User: What chemical problem does this site on the bacterial toxin RelE pose for a nanobody?

Advisor: It is a largely helical surface, bordered by a strand, where nonpolar side chains lie among charged ones. A binder has to cover the greasy parts without burying charges that lack a partner. Every structure and effect described here is computed, and none is measured.

User: The target sequence is: MDWRVVYFREASGRSPVETFIDGLAIEEKVEITVGIDMLRSHGISLGRPWVAPLGKGLWELRIRSRRQLRILYFLHTEKTFVLLHGFVKKTREVPQSEIQIAARRMKQYLGR

The starting nanobody is: DVQLVESGGGLVQPGGSLRLSCAASGRTSSILAMGWFRQAPGKAREFVVAIIGGYIYNDAVSLEGRFTISRDNAKNTVYLQINSLRPEDTAVYYCASSTRYVGRGIKEWSEYGYWGQGTLVTVSS

Backbone model:
């Protein structure tokens, strides 16, 4: 059973997560690709250490490479994960500013 | 761009073995995934096996370990070792590579942007 992974896109068609991935070193691109494939393959059964909840329907996908990479996402209807925001985590906790970006994009996606 | 050249196909008897090779050239440092697909006459293109970094992806149920991928980074070459060949393995085998993240999944042929010409494997008595 395959889950769907969809990238959030701005009105221009640009995906912030694709842009984030495009800027990574090749080793980081490899590891993040594997992480996204784990999400696609396992869906909601994917657990720690790969994912953790952030509250209010938001989740983080954790990719440990040269740096600590995060993709923030949510589960939409019909077995679809929507990837909202990617960033390099430099602190012990996910900064509220990153969560706010993802929350705004989730609201935009749902109000379409 | 990336260029892929397969070799090693041929005619073999059931129970035999073959080793297919795929040499990559061009912008090989941008390759994220390399894999093997096959297509029998009148059939859809079928995923066989792929490698991303150190991770190997196969359809273990249908292939039961008879297909093994390996990589020689110094030669920018991947190999497909096919053991215990059966008549239903008869197909054109294609090497493919992707230089971008695999959105629809590693097993989806549409996620691979670069393809070799294919090498024919025929298994017959």
């Amino acid at each position: 059973m395959d889950w769907r992974v969809v990238y959030f896109r701005e009105a221009s068609g640009r995906s912030p997560v694709e842009t984030f991935i495009d800027g990574l070193a090749i080793e980081e691109k490899v590891e993040i690709t594997v992480g996204i494939d784990m999400l696609r393959s396992h869906g909601i059964s994917l657990g720690r250490p790969w994912v953790a909840p952030l509250g209010k329907g938001l989740w983080e996908l954790r990719i440990r490479s040269r740096r600590q990479l995060r993709i923030l996402y949510f589960l939409h209807t019909e077995k679809t994960f929507v990837l909202l925001h990617g960033f390099v985590k430099k602190t012990r906790e996910v900064p509220q500013s990153e969560i706010q970006i993802a929350a705004r994009r989730m609201k935009q996606y749902l109000g379409r | 761009d990336v260029q892929l050249v397969e070799s090693g196909g041929g005619l073999v008897q059931p129970g035999g073995s073959l080793r297919l090779s795929c040499a990559a050239s061009g912008r090989t440092s941008s390759i994220l995934a390399m894999g093997w697909f096959r297509q029998a006459p009148g059939k859809a293109r079928e995923f066989v096996v792929a490698i991303i970094g150190g991770y190997i992806y196969n359809d273990a149920v249908s292939l039961e370990g008879r297909f093994t991928i390996s990589r020689d980074n110094a030669k920018n070459t991947v190999y497909l070792q096919i053991n215990s060949l059966r008549p239903e393995d008869t197909a054109v085998y294609y090497c493919a590579s992707s230089t971008r993240y695999v959105g629809r999944g590693i097993k989806e042929w549409s996620e691979y942007g670069y393809w070799g010409q294919g090498t024919l494997v025929t298994v017959s008595s």

Where do they meet?

Advisor: Numbering runs sequentially along each chain, not by an antibody scheme. The binder's Leu32 (CDR1) rests on the target's Ile26, Lys29 and Val30, while Ile52 and Tyr55 (CDR2) cover target Val30 and Val34. In CDR3, Tyr101 meets target Tyr7, Glu18 and Ile21, and the Gly103 backbone hydrogen-bonds to target Arg40. Each mutant is built on and compared with the reference, the best design so far.

User: Would G103Y be a step backward for this binder?

Advisor: No, the prediction is more like standing still. The tyrosine keeps the backbone bond to target Arg40, lies against Tyr7 and Glu18, and hydrogen-bonds to Asp22 and the Glu18 backbone. Binder Tyr101 leaves target Tyr7, however, so the gains may be offset. Gly103 stays.

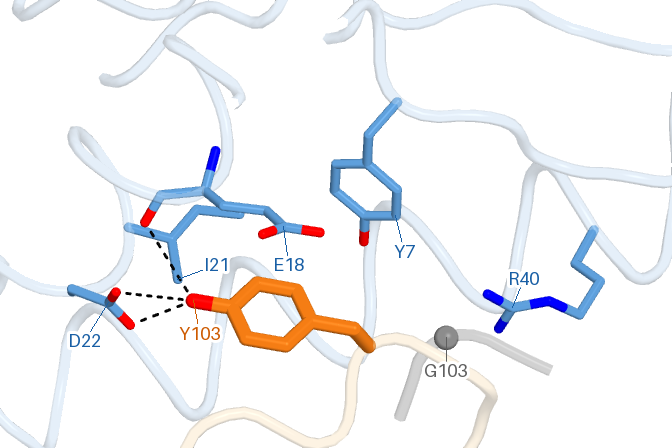
G103Y beside target Tyr7, Glu18, Ile21, Asp22 and Arg40, with the old side chain gray, the new one orange and target residues blue. In every panel, a dashed line is a polar contact in that particular model; only those that persist from model to model count as bonds in the text.

User: What does G105L, also in CDR3, do to affinity?

Advisor: It lowers predicted affinity sharply. Gly105 only grazes target Arg40, and with leucine there the binder has no reliable placement. The loop may lack room for a side chain.

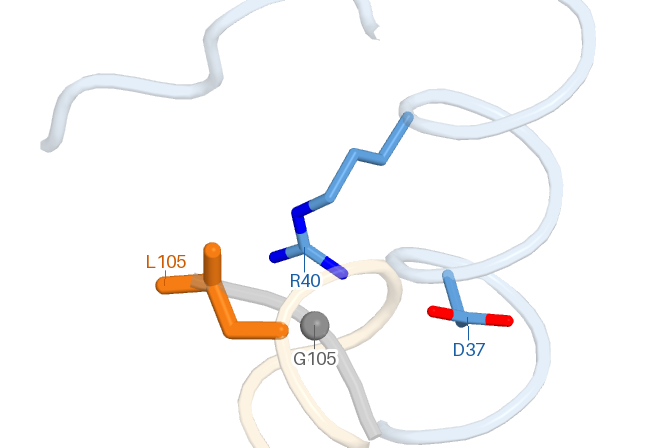
G105L overlaid on the reference pose, near target Asp37 and Arg40.

User: Does G105R bind more tightly than the reference?

Advisor: No, predicted binding is far weaker, again without a dependable pose. Arginine could be repelled by target Arg40, but neutral leucine does as badly, suggesting that size or backbone shape is the issue.

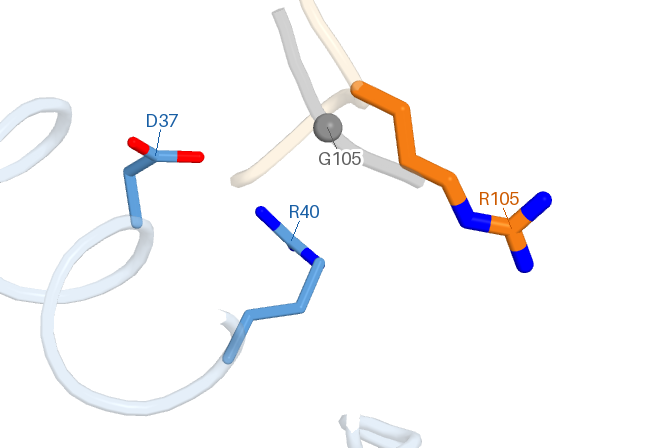
G105R near target Asp37 and Arg40.

User: How does V102I alter recognition of the target?

Advisor: Predicted recognition improves. The CDR3 valine brushes target Thr33 and Arg40, and isoleucine brushes only Thr33, but binder Ile52 now packs against Thr33. The benefit may be an indirect settling of the loops. This mutant becomes the reference.

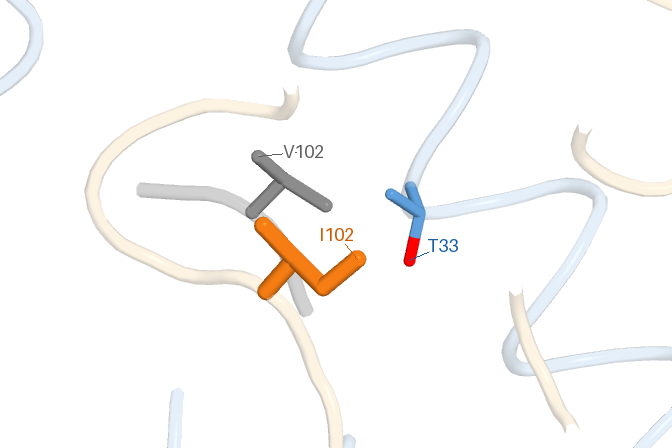
V102I next to target Thr33.

User: Would Y55P set the binder back?

Advisor: Yes, modelled binding worsens greatly. Tyr55 lies on target Val34, whereas the proline mutant finds no convincing pose. Proline restricts the backbone and removes its amide hydrogen, which may distort CDR2.

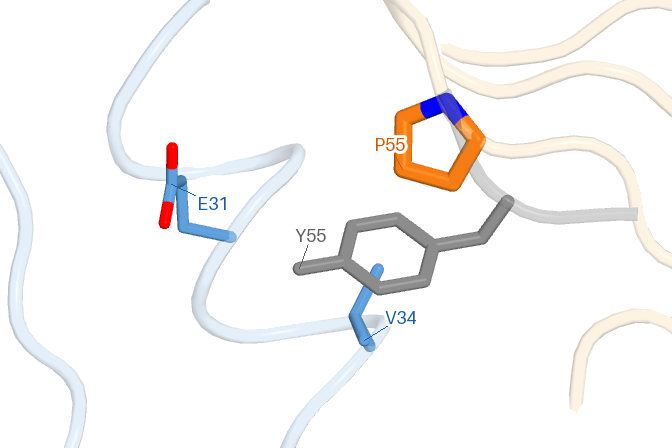
Y55P near target Glu31 and Val34.

User: What does Y101F do to affinity?

Advisor: It raises predicted affinity. Losing the hydroxyl costs a hydrogen bond that Tyr101 makes to target Tyr7 in the reference, but the ring still packs against Tyr7, Ile21, Thr33 and Ile36. These mostly nonpolar surroundings probably suit a plain ring better. Phe101 joins Ile102 in the reference.

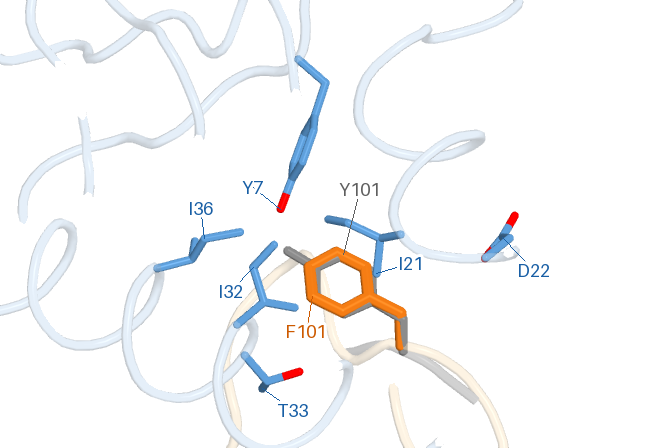
Y101F among target Tyr7, Ile21, Asp22, Ile32, Thr33 and Ile36.

User: Is F101N a tighter binder than the reference?

Advisor: No, it is predicted to be much weaker, with no trustworthy pose. A small polar amide is presumably a poor substitute for the ring against target Tyr7, Ile21, Thr33 and Ile36.

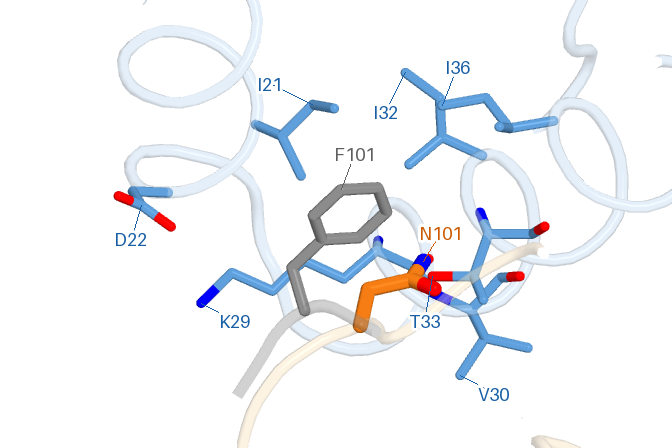
F101N overlaid on the reference pose, with target Ile21, Asp22, Lys29, Val30, Ile32, Thr33 and Ile36.

User: How does I52F change recognition?

Advisor: Recognition worsens drastically in the prediction. Ile52 fits against target Val30 and Thr33, while the mutant cannot be placed with confidence. Both side chains are hydrophobic, so the ring's bulk and shape are the likely problem.

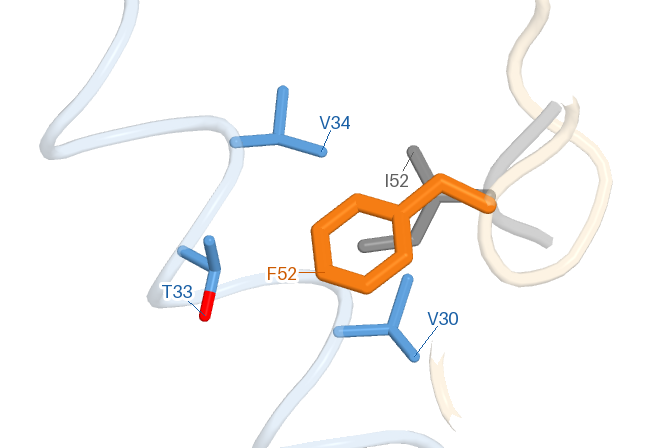
I52F facing target Val30, Thr33 and Val34.

User: Would Y55T be a step backward?

Advisor: No, predicted binding stays about level. Tyr55 now covers target Val30, Glu31 and Val34 and hydrogen-bonds to Glu31, while threonine merely skims Val34. The ring seems dispensable, which points to the backbone as proline's problem. The reference keeps Tyr55.

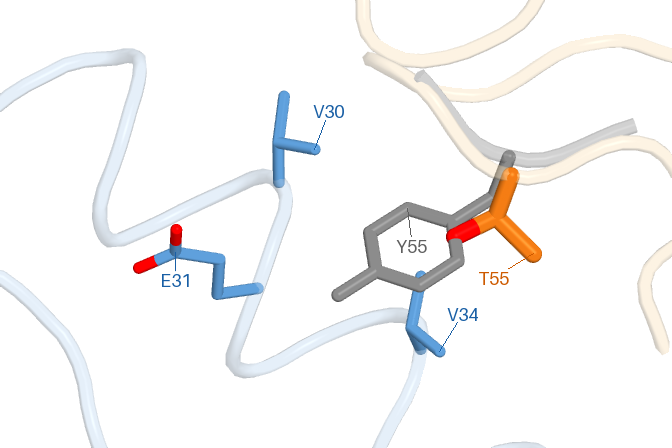
Y55T near target Val30, Glu31 and Val34.

User: What happens to affinity with L32A?

Advisor: Predicted affinity drops steeply, and no clear pose emerges. Binder Leu32 packs against target Lys29 and Val30, and alanine's methyl is probably too short to replace it.

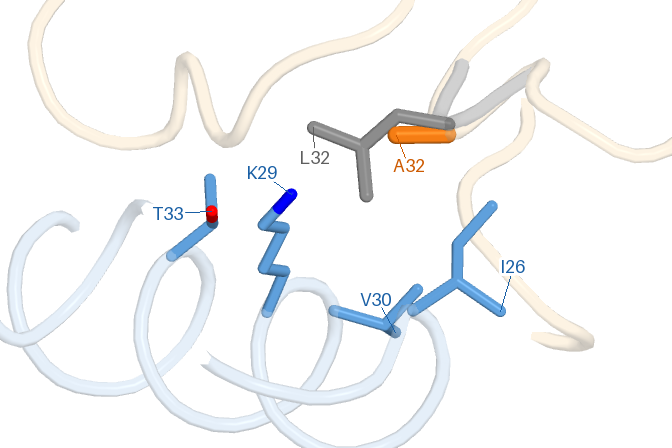
L32A overlaid on the reference pose, near target Ile26, Lys29, Val30 and Thr33.

User: Does G105Q bind more tightly?

Advisor: No, modelled binding is far weaker. Glycine lightly touches target Asp37 and Arg40, and glutamine only Arg40. Binder Ile52 also loses target Thr33, and Tyr55 loses Glu31. Nonpolar, charged and polar replacements all fare badly, so the loop probably needs glycine's small size or flexibility.

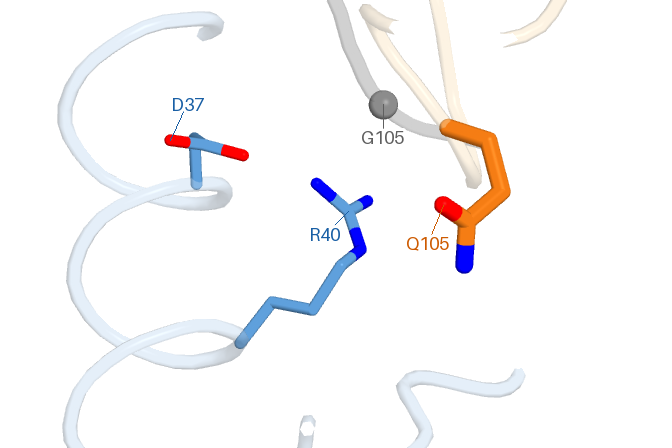
G105Q near target Asp37 and Arg40.

User: How does G53V affect recognition?

Advisor: Predicted recognition becomes much worse. This CDR2 glycine just reaches target Val30, and valine leaves the pose uncertain. A branched side chain may crowd the helix or strain the loop.

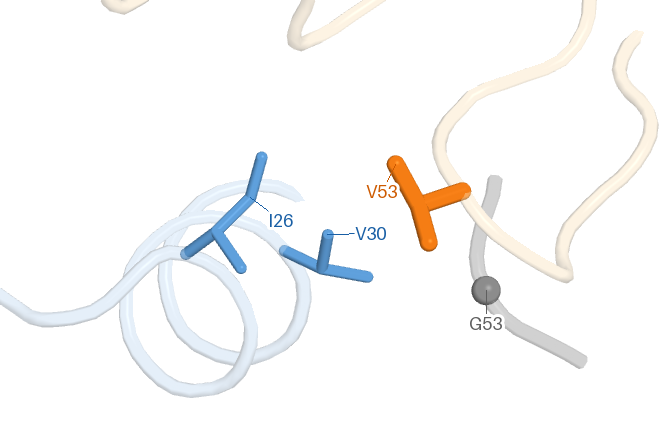
G53V near target Ile26 and Val30.

User: Would S98T be a step backward?

Advisor: No, it is a predicted step forward. Neither residue at this CDR3 position makes steady contact with the target, but binder Leu32 gains packing on target Thr33. The added methyl may help organise the loops, though the contacts cannot establish that. Thr98 enters the reference.

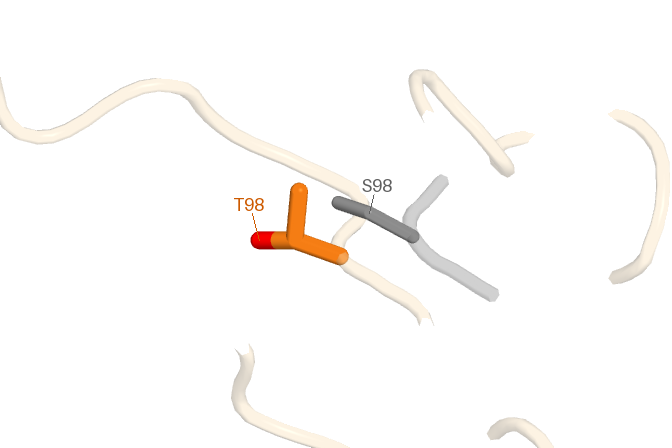
S98T, with no target residue close enough to be drawn.

User: What does I102P do to affinity?

Advisor: Nothing meaningful; predicted affinity holds steady. Isoleucine now only grazes target Tyr7, whereas proline packs on Thr33. Binder Tyr57 gains target Asp37, and Phe101 gains packing on Tyr7 and Ile21. In exchange, binder Leu32 loses Thr33, Arg100 loses its salt bridge to target Asp22, and Phe101 loses a backbone bond to Tyr7. The changes seem to cancel, and Ile102 stays.

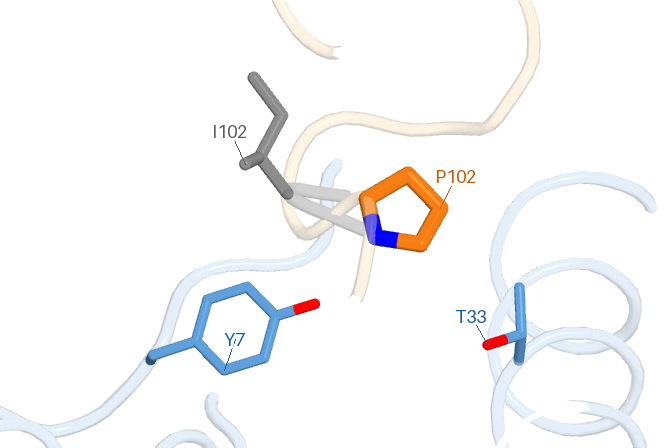
I102P near target Tyr7 and Thr33.

User: Does R104N bind more tightly than the reference?

Advisor: No, predicted binding is essentially unchanged. Either CDR3 residue makes only glancing contact with target Arg40. Binder Glu108 comes near the like-charged target Asp2, with no evident net cost. Arg104 is retained.

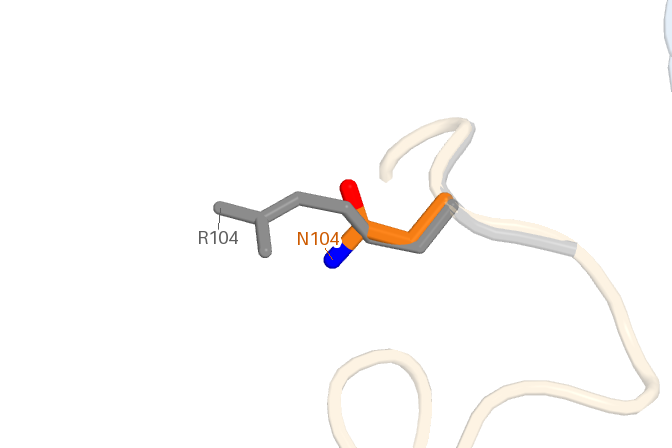
R104N, with no target residue within drawing range.

User: How does I106V alter recognition?

Advisor: Predicted recognition worsens. Both CDR3 residues pack on target Asp37 and bond to it through their backbone, but binder Tyr55 loses target Val30. Isoleucine's extra carbon may support the fit between loops, although the local contacts don't explain the decline.

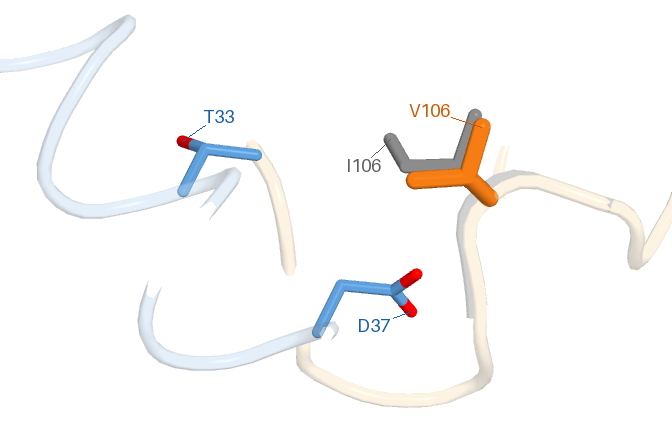
I106V beside target Thr33 and Asp37.

User: Would F101A set the binder back?

Advisor: Yes, predicted binding worsens. In the current reference, Phe101 packs on target Thr33, Ile36 and Asp37, with a backbone bond to Tyr7. Alanine shifts to Glu18 and Ile21 and makes a backbone bond to Asp22. Binder Thr99 and Ile102 gain backbone bonds too, but Leu32 loses target Thr33 and Tyr55 loses Glu31. The rearrangement apparently cannot replace the ring.

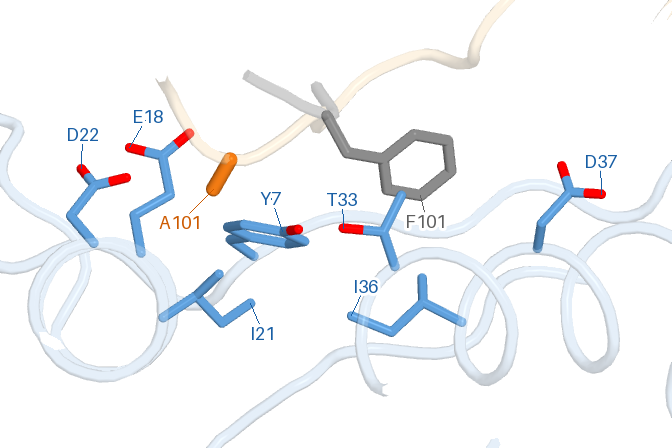
F101A with target Tyr7, Glu18, Ile21, Asp22, Thr33, Ile36 and Asp37.

User: What does G103S do to affinity?

Advisor: It lowers predicted affinity. Glycine now just skims target Val5, Tyr7 and Arg40, while serine packs on Tyr7 and makes backbone bonds to Tyr7 and Arg40. Yet the salt bridge from binder Arg100 to target Asp22 goes, as do Leu32's contact with Thr33 and Phe101's bond to Tyr7. I102P tolerates those same losses, and tyrosine is tolerated here in the starting design, so the cause is unclear.

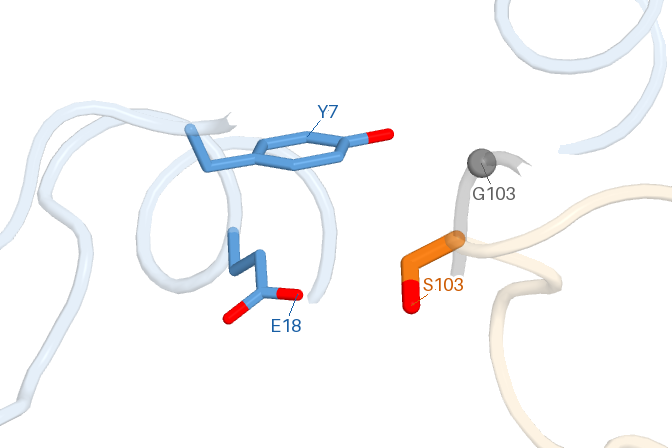
G103S near target Tyr7 and Glu18.

User: Does F101R bind more tightly than the reference?

Advisor: No, predicted binding is far weaker. Arginine forms a salt bridge with target Glu18 and lies along Tyr7 and Ile21, but gives up the ring's contacts with Thr33, Ile36 and Asp37. Binder Leu32 and Tyr55 also lose some contacts. The charge pair seems poor compensation for aromatic packing.

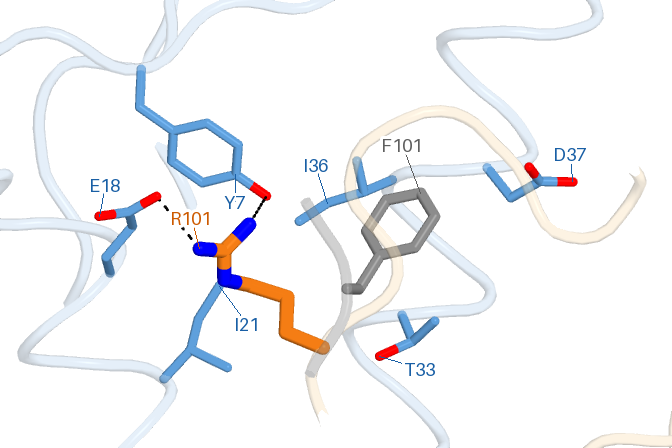
F101R with target Tyr7, Glu18, Ile21, Thr33, Ile36 and Asp37.

User: Which design comes out best overall?

Advisor: S98T/Y101F/V102I, which has a confidently modelled interface and is predicted to bind far better than the starting nanobody.

Its sequence is: DVQLVESGGGLVQPGGSLRLSCAASGRTSSILAMGWFRQAPGKAREFVVAIIGGYIYNDAVSLEGRFTISRDNAKNTVYLQINSLRPEDTAVYYCASTTRFIGRGIKEWSEYGYWGQGTLVTVSS

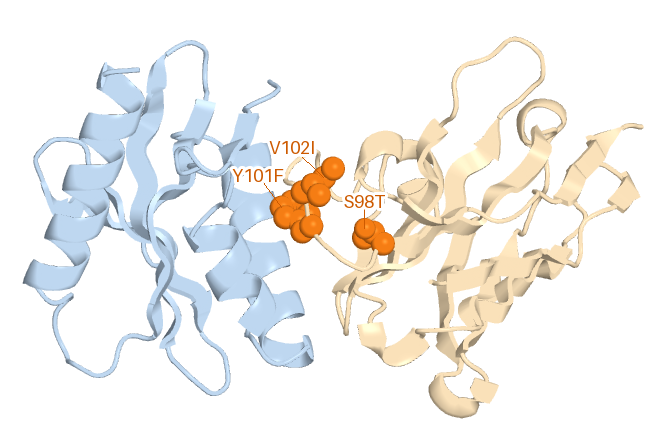
The final complex, with the target pale blue, the binder pale orange and the side chains that differ from the start as orange spheres.

User: So what does this target want from a binder?

Advisor: The predictions favor nonpolar side chains fitted to its helical face. The binder's Phe101 covers target Thr33, Ile36 and Asp37, Leu32 covers Lys29, Val30 and Thr33, and Ile52 covers Val30, Thr33 and Val34. Isoleucine is preferred to valine at binder positions 102 and 106, and threonine to serine at 98, perhaps for indirect support. Polar links complete the interface: binder Arg100 to target Asp22, Tyr55 to Glu31, and the backbones of Phe101 and Ile106 to Tyr7 and Asp37. Binder positions 55 and 104 allow some latitude, accepting threonine and asparagine respectively.

The predictions argue against replacing the binder's Gly53 or Gly105, shrinking Leu32, enlarging Ile52 to a ring, or putting proline at 55 or serine at 103. At 101, they favor a nonpolar aromatic ring over small, polar or charged side chains, even one that gains a salt bridge.